Biochemist: What are the target and the starting design?

Structural biologist: The target is a polymerase nucleotidyl transferase domain-containing protein from Methanosarcinales, and the binder is a 78-residue minibinder.

Target: MIDKTAIRDKVVRRFLAEKMDIIVSKFNSEKLTLFGSHAWGTPTDESDIDLIIVSDVFNGQKFTGRMAQFLKEVWFSEHIDAICYTPEEFDRKKRENDTVNKAAKNGISII

Starting design: QKVVLLLADGKVFIFIFKDDGSEVVYELNDVEELIKVLKKYANVSEEIAEKKRKRFERLFKIAKNQPSLEKATSLPLN

Predicted complex (target, then binder):
């Protein structure tokens, strides 16, 4: 179940209201994590909405193709940063990459 | 049209998804090339491109400093 009550950021709430159905239906996301300034910082008008998307649908897809298609389908009026992983890649990357590790520990789990 | 910038292997790529369903893809060497591509293929004015210059500079710096990081960012344009 998606916990919208944990997110008070107006821009993030609008993004989820507009795009959550597409994220679930087209990408079958196992995990959706908000990180960066909208999760733990003080966002500005120029701040990106930073997302990690974890799904088995990304199996067999190159990083470049999967992330470009995600943003094409989940298009929004504000800047969205997307990192798209399979569950296996996410487990590995959170051990190997400081940005992904911090997001996994301190991010807001939307799905 | 939709514009996506992508970081992979220490490089920056641009994807332009046009309204007719076609796409343009380029590997970009620097911010000046990014601005040229936006002006030529996305009908972006110099003024709009310059408002985003700092964002573009940060993106190329991230690509150089974190070559193993793979991510994409949408570029909504006015």
């Amino acid at each position: 179940m998606i916990d919208k009550t944990a997110i008070r950021d107006k821009v993030v709430r609008r993004f989820l209201a507009e795009k959550m159905d597409i994220i679930v239906s087209k990408f079958n996301s196992e995990k959706l994590t908000l990180f960066g300034s909208h999760a733990w910082g003080t966002p500005t008008d120029e701040s990106d909405i930073d997302l990690i998307i974890v799904s088995d649908v990304f199996n067999g897809q190159k990083f470049t193709g999967r992330m470009a298609q995600f943003l094409k389908e989940v298009w929004f009026s504000e800047h969205i940063d997307a990192i798209c992983y399979t569950p296996e890649e996410f487990d590995r990357k959170k051990r190997e990459n400081d940005t992904v590790n911090k997001a996994a520990k301190n991010g807001i789990s939307i799905i | 049209q939709k514009v996506v910038l992508l970081l992979a292997d220490g490089k920056v790529f641009i994807f332009i998804f046009k309204d007719d369903g076609s796409e343009v893809v380029y590997e970009l060497n620097d911010v000046e090339e990014l601005i040229k591509v936006l002006k030529k293929y996305a009908n972006v004015s110099e003024e709009i491109a310059e408002k985003k210059r700092k964002r573009f500079e940060r993106l190329f710096k991230i690509a150089k400093n974190q070559p193993s990081l793979e991510k994409a960012t949408s570029l909504p344009l006015n």

Every structure and binding effect here is computed, not measured. The binder's fourth strand pairs with the target's strand at Ile80 and Ala82. Its first two strands cover the target helix running through Thr64 to Lys72, and its second helix meets target His79 and Asp48.

Biochemist: The first trial is Ser68Gly, in a binder loop where serine grazes target Lys93 and Asn97. Is it affinity-enhancing, affinity-reducing or neutral?

Structural biologist: Affinity-enhancing, as predicted, so it becomes the parent sequence. The glycine backbone hydrogen-bonds to target Lys93, and binder Gln66 reaches target Thr99. Glycine's flexibility may let the loop settle closer.

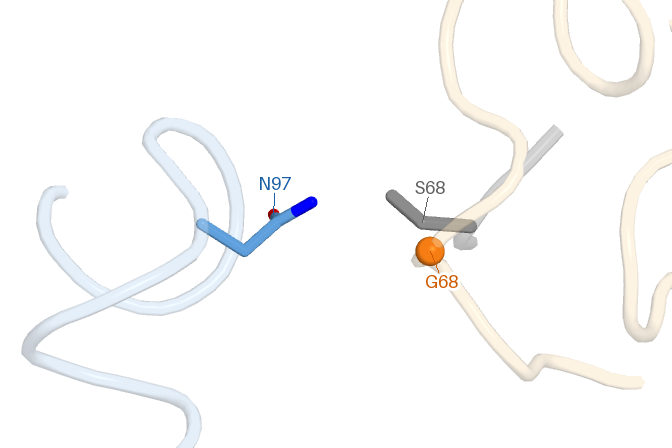
Ser68Gly near target Asn97, with old side chains gray, new ones orange and target residues blue. Throughout, dashed lines are the polar contacts of just the one model drawn; the description keeps to bonds found in a majority of the models.

Biochemist: Lys52, in the second helix, hydrogen-bonds to target His79. Does Lys52Phe improve recognition?

Structural biologist: Yes, predicted recognition improves, and the substitution stays. Phenylalanine packs against His79, whose ring may suit an aromatic partner better than a flexible lysine.

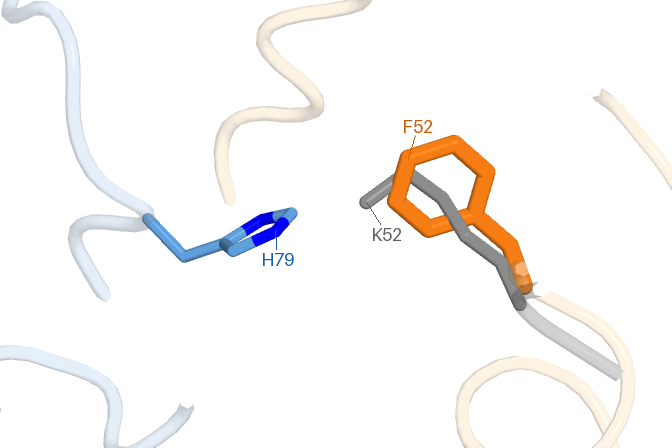
Lys52Phe with target His79.

Biochemist: Does Phe52Tyr, adding a hydroxyl to that packed ring, improve, impair or maintain binding?

Structural biologist: It likely maintains predicted binding, so phenylalanine remains. Tyrosine also rests on target His79, although binder Arg55 loses its hydrogen bond there. The ring seems to be what matters.

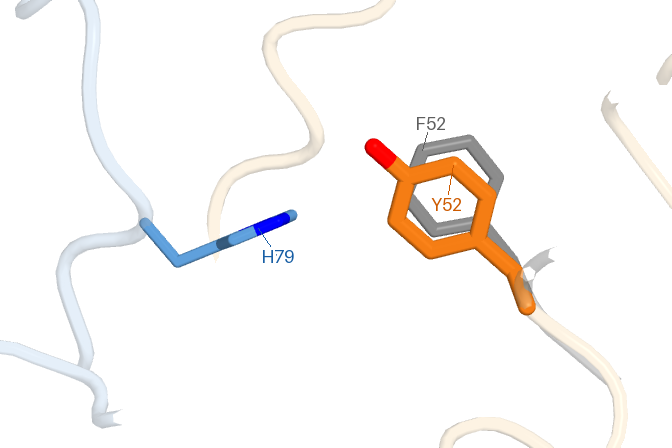
Phe52Tyr with target His79.

Biochemist: Leu6, in the first strand, now touches target Thr64, Met67 and Ala68. Does Leu6Pro favor or disfavor binding?

Structural biologist: It favors modelled binding and joins the parent sequence. Proline touches only Thr64, but binder Val4 gains target Ala68, binder Leu69 gains target Thr99, and binder Glu70 hydrogen-bonds to target Tyr85. Proline often disrupts strands, yet here its compactness may let the surfaces fit better.

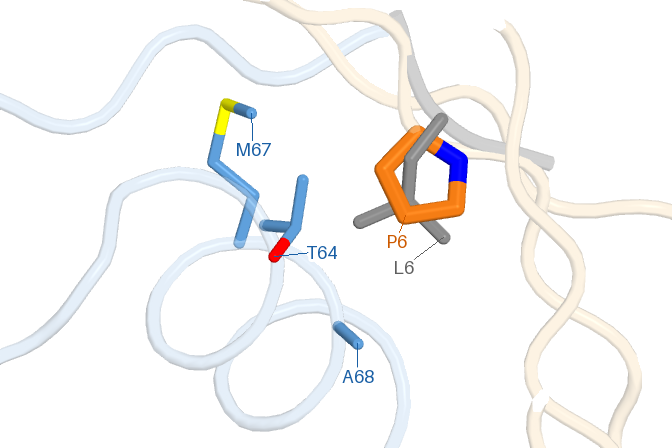
Leu6Pro with target Thr64, Met67 and Ala68.

Biochemist: Thr73, in the fourth strand, hydrogen-bonds to target Asp81. Gain, loss or no change from Thr73His?

Structural biologist: Essentially no predicted change, so threonine stays. Histidine keeps that bond and adds packing and a hydrogen bond with target His79. Extra contacts need not bring a benefit.

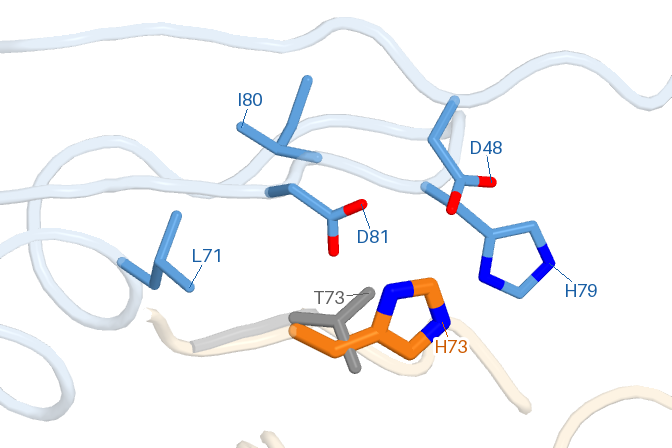
Thr73His with target Asp48, Leu71 and His79 to Asp81.

Biochemist: Pro76, in the binder's tail, lies against target Ser77, Glu78 and His79. Does Pro76Ile retain less affinity than the parent sequence?

Structural biologist: No, about the same is expected, and proline remains. Isoleucine adds target Trp75 and a backbone hydrogen bond to His79, while binder Phe52 leaves His79. These changes may cancel.

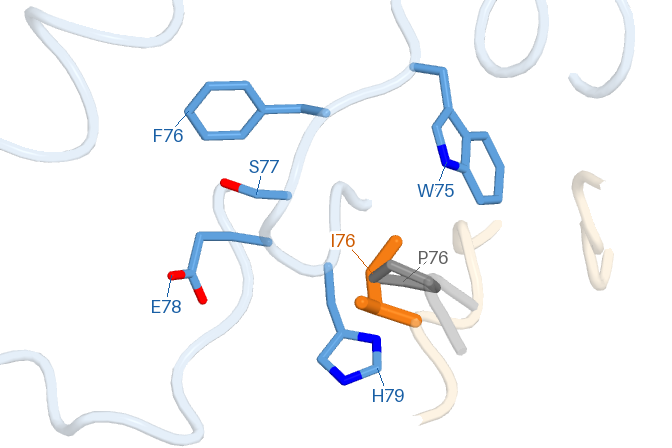
Pro76Ile with target Trp75 to His79.

Biochemist: Lys2, in the first strand, packs on target Lys72 and Trp75 and hydrogen-bonds to the Lys72 backbone. How would you classify Lys2Ile?

Structural biologist: Strongly affinity-reducing in the prediction, so it is dropped. Isoleucine only brushes Trp75, and binder Val4 loses target Ala68 and Leu71. A branched, nonpolar side chain may fit this edge poorly and unsettle the strand.

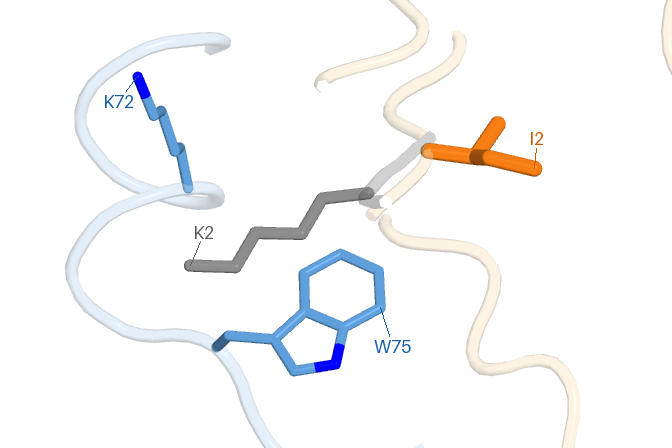
Lys2Ile with target Lys72 and Trp75.

Biochemist: Arg55, in the second helix, forms a salt bridge with target Asp48 and both packs and hydrogen-bonds with His79. Is recognition better with Arg55Pro?

Structural biologist: No, predicted recognition worsens, and arginine stays. Proline makes no lasting target contact, and binder Phe52 also loses His79. The lost charge pair and proline's strain on a helix could both contribute.

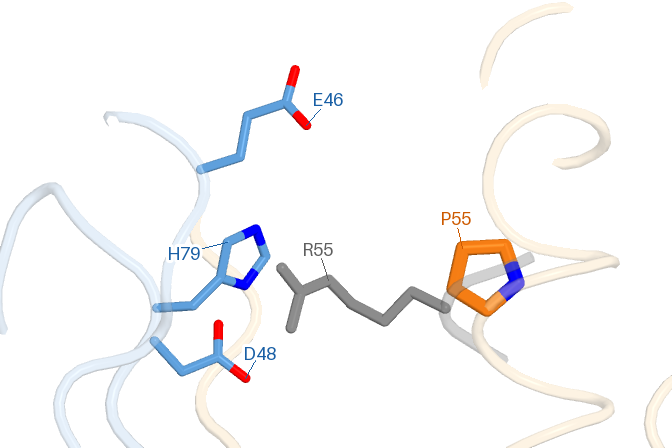
Arg55Pro with target Glu46, Asp48 and His79.

Biochemist: Back to Lys2, against target Lys72 and Trp75. What is your estimate for Lys2Arg?

Structural biologist: Modelled binding is likely maintained, and lysine is kept. Arginine reproduces the packing and the hydrogen bond, as suits another long, positive side chain.

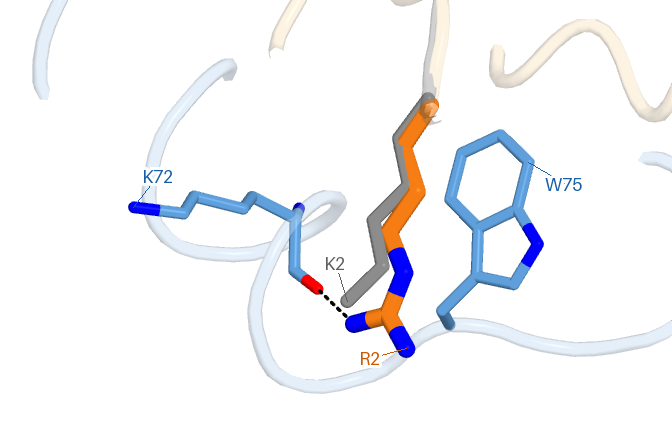
Lys2Arg with target Lys72 and Trp75.

Biochemist: Glu70, in the loop before the fourth strand, packs on target Phe63 and Met67, hydrogen-bonds to Tyr85 and forms a salt bridge with Lys93. Does Glu70Arg favor binding?

Structural biologist: It strongly disfavors predicted binding and is discarded. Arginine touches target Ile83 and Tyr85 but brings positive charge close to Lys93. Repulsion probably disturbs the loop, as binder Gln66 and Gly68 both lose their hydrogen bonds to the target.

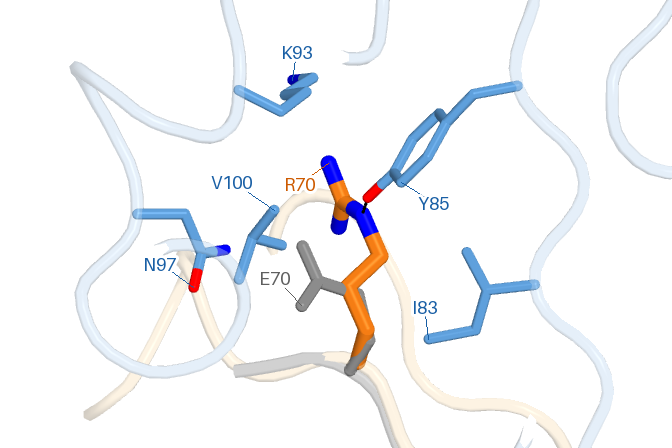
Glu70Arg, with the old binder laid onto the new pose, beside target Ile83, Tyr85, Lys93, Asn97 and Val100.

Biochemist: Glu70Ala removes the carboxylate that meets target Tyr85 and Lys93. Gain, loss or no change?

Structural biologist: No real change is computed, so glutamate stays. Alanine keeps only the contact with target Phe63. The salt bridge thus looks dispensable, suggesting that arginine's own charge or bulk causes its penalty.

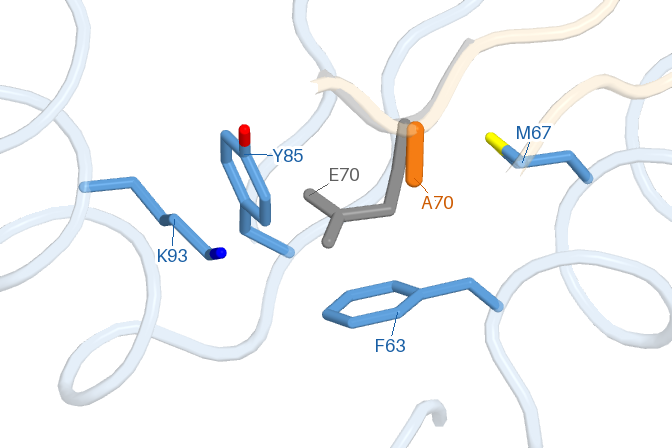
Glu70Ala with target Phe63, Met67, Tyr85 and Lys93.

Biochemist: Lys2Gln replaces the lysine on target Lys72 and Trp75 with an uncharged residue. Does it retain less affinity?

Structural biologist: No, predicted affinity is similar, and the parent sequence stands. Glutamine packs on Trp75 alone, so neither the charge nor the hydrogen bond seems essential. All three tolerated residues are flexible, polar and long enough to lie against Trp75.

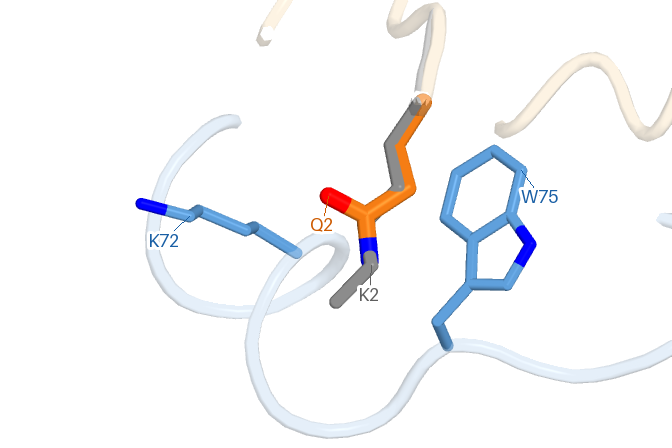
Lys2Gln with target Lys72 and Trp75.

Biochemist: Phe15, in the second strand, covers target Thr64, Gly65 and Ala68. Which class does Phe15His fall into?

Structural biologist: Neutral by prediction, so phenylalanine remains. Histidine holds only Ala68, and binder Phe52 loses target His79. The contacts don't explain why this costs so little.

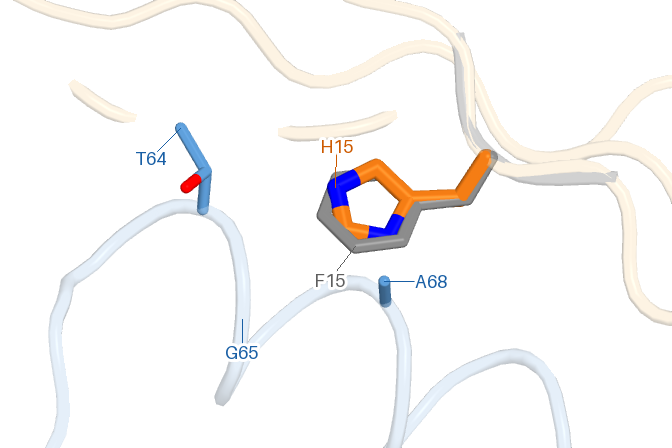
Phe15His with target Thr64, Gly65 and Ala68.

Biochemist: Leu69, in the loop, rests on target Thr99. Does Leu69Glu improve recognition?

Structural biologist: No, modelled recognition worsens, and leucine stays. Glutamate hardly reaches target Asn97 and Thr99, and binder Gln66 and Gly68 lose their hydrogen bonds. Leucine's nonpolar packing probably helps seat the loop.

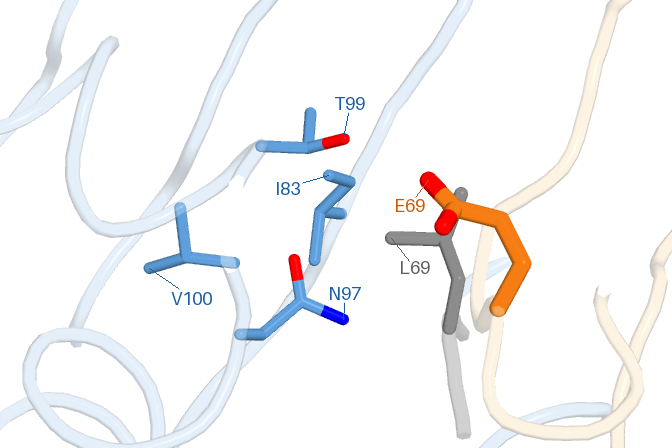
Leu69Glu with target Ile83, Asn97, Thr99 and Val100.

Biochemist: The backbone of binder Gly68 hydrogen-bonds to target Lys93. Would Gly68Ala improve, impair or maintain binding?

Structural biologist: It likely impairs predicted binding and is not kept. That bond disappears, along with the loop's contacts to target Thr99 and its hydrogen bond to Tyr85. Even a methyl group may restrict the loop's shape.

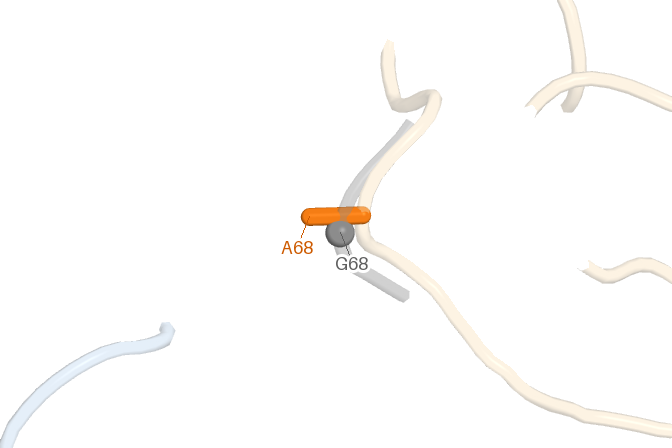
Gly68Ala, with no target residue near enough to be drawn.

Biochemist: Gly68Ser restores the starting residue at that backbone contact with target Lys93. Is it favorable or unfavorable now?

Structural biologist: It disfavors computed binding, so glycine stays. Serine keeps the Lys93 bond and adds one to target Asn97, so lost contacts aren't the explanation. Together with alanine, this suggests a backbone conformation that glycine adopts most easily.

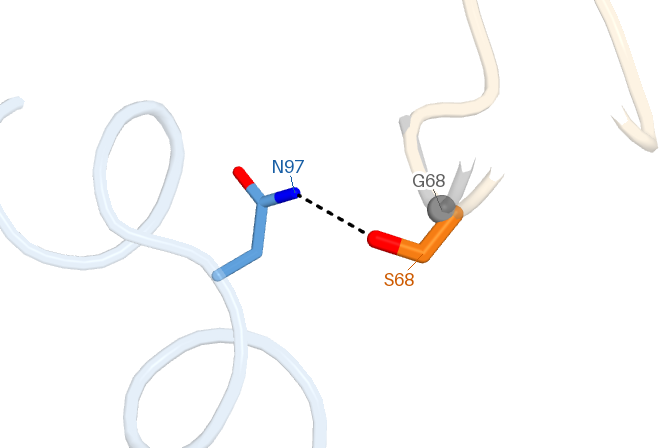
Gly68Ser with target Asn97.

Biochemist: Binder Ala72, in the fourth strand, packs on target Met67 and pairs backbone to backbone with Ala82. Gain, loss or no change from Ala72Ser?

Structural biologist: A large predicted loss, so alanine remains. Serine still touches Met67, but hydrogen-bonds to target His79 and Asp81 in place of the Ala82 pairing, and the binder shifts position. The hydroxyl may be unwelcome beside methionine and encourage a different strand alignment.

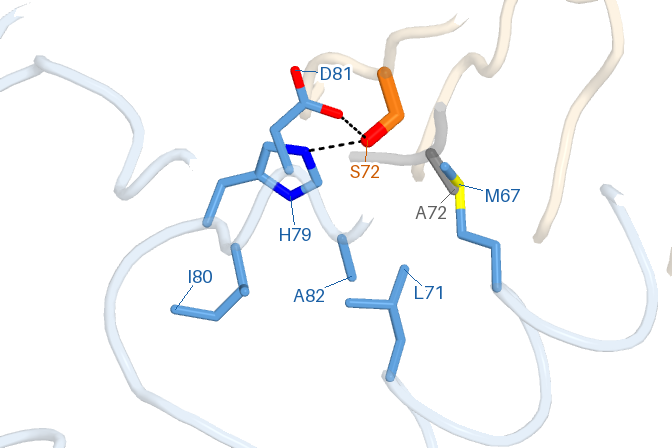
Ala72Ser with target Met67, Leu71 and His79 to Ala82.

Biochemist: Which design is best overall?

Structural biologist: The one carrying Leu6Pro/Lys52Phe/Ser68Gly. It is predicted to bind far better than the start, with a confidently modelled interface.

Final design: QKVVLPLADGKVFIFIFKDDGSEVVYELNDVEELIKVLKKYANVSEEIAEKFRKRFERLFKIAKNQPGLEKATSLPLN

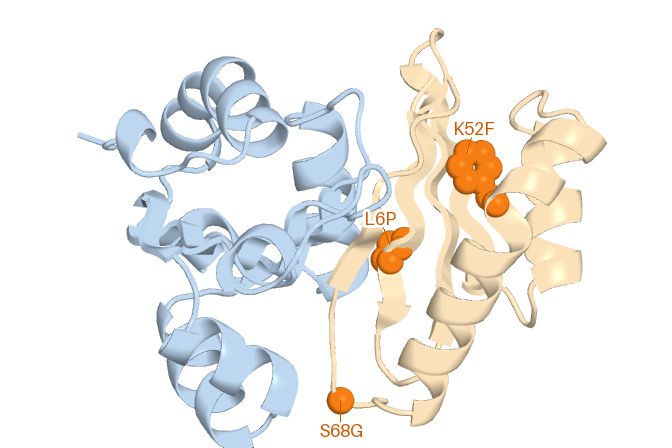
The final complex, with the target pale blue, the binder pale orange and the side chains that differ from the start as orange spheres.

Biochemist: What does this target want from a binder?

Structural biologist: The predictions favor a strand paired with target Ile80 and Ala82, with small, nonpolar alanine at binder position 72 against target Met67. At target His79 they favor an aromatic ring from binder position 52, beside Arg55, which also pairs with target Asp48. Over the target helix, binder Val4, Phe13, Phe15 and Phe17 supply nonpolar packing, with proline preferred to leucine at 6 and a long polar side chain at 2. The binder loop facing target Lys93 and Thr99 does best with glycine at 68, leucine at 69 and glutamate or alanine at 70.

Binder positions 15, 73 and 76 each tolerate the alternative tried. The predictions argue against isoleucine at 2, proline at 55, alanine or serine at 68 and glutamate at 69, and they are especially unfavorable for that isoleucine, arginine at 70 and serine at 72.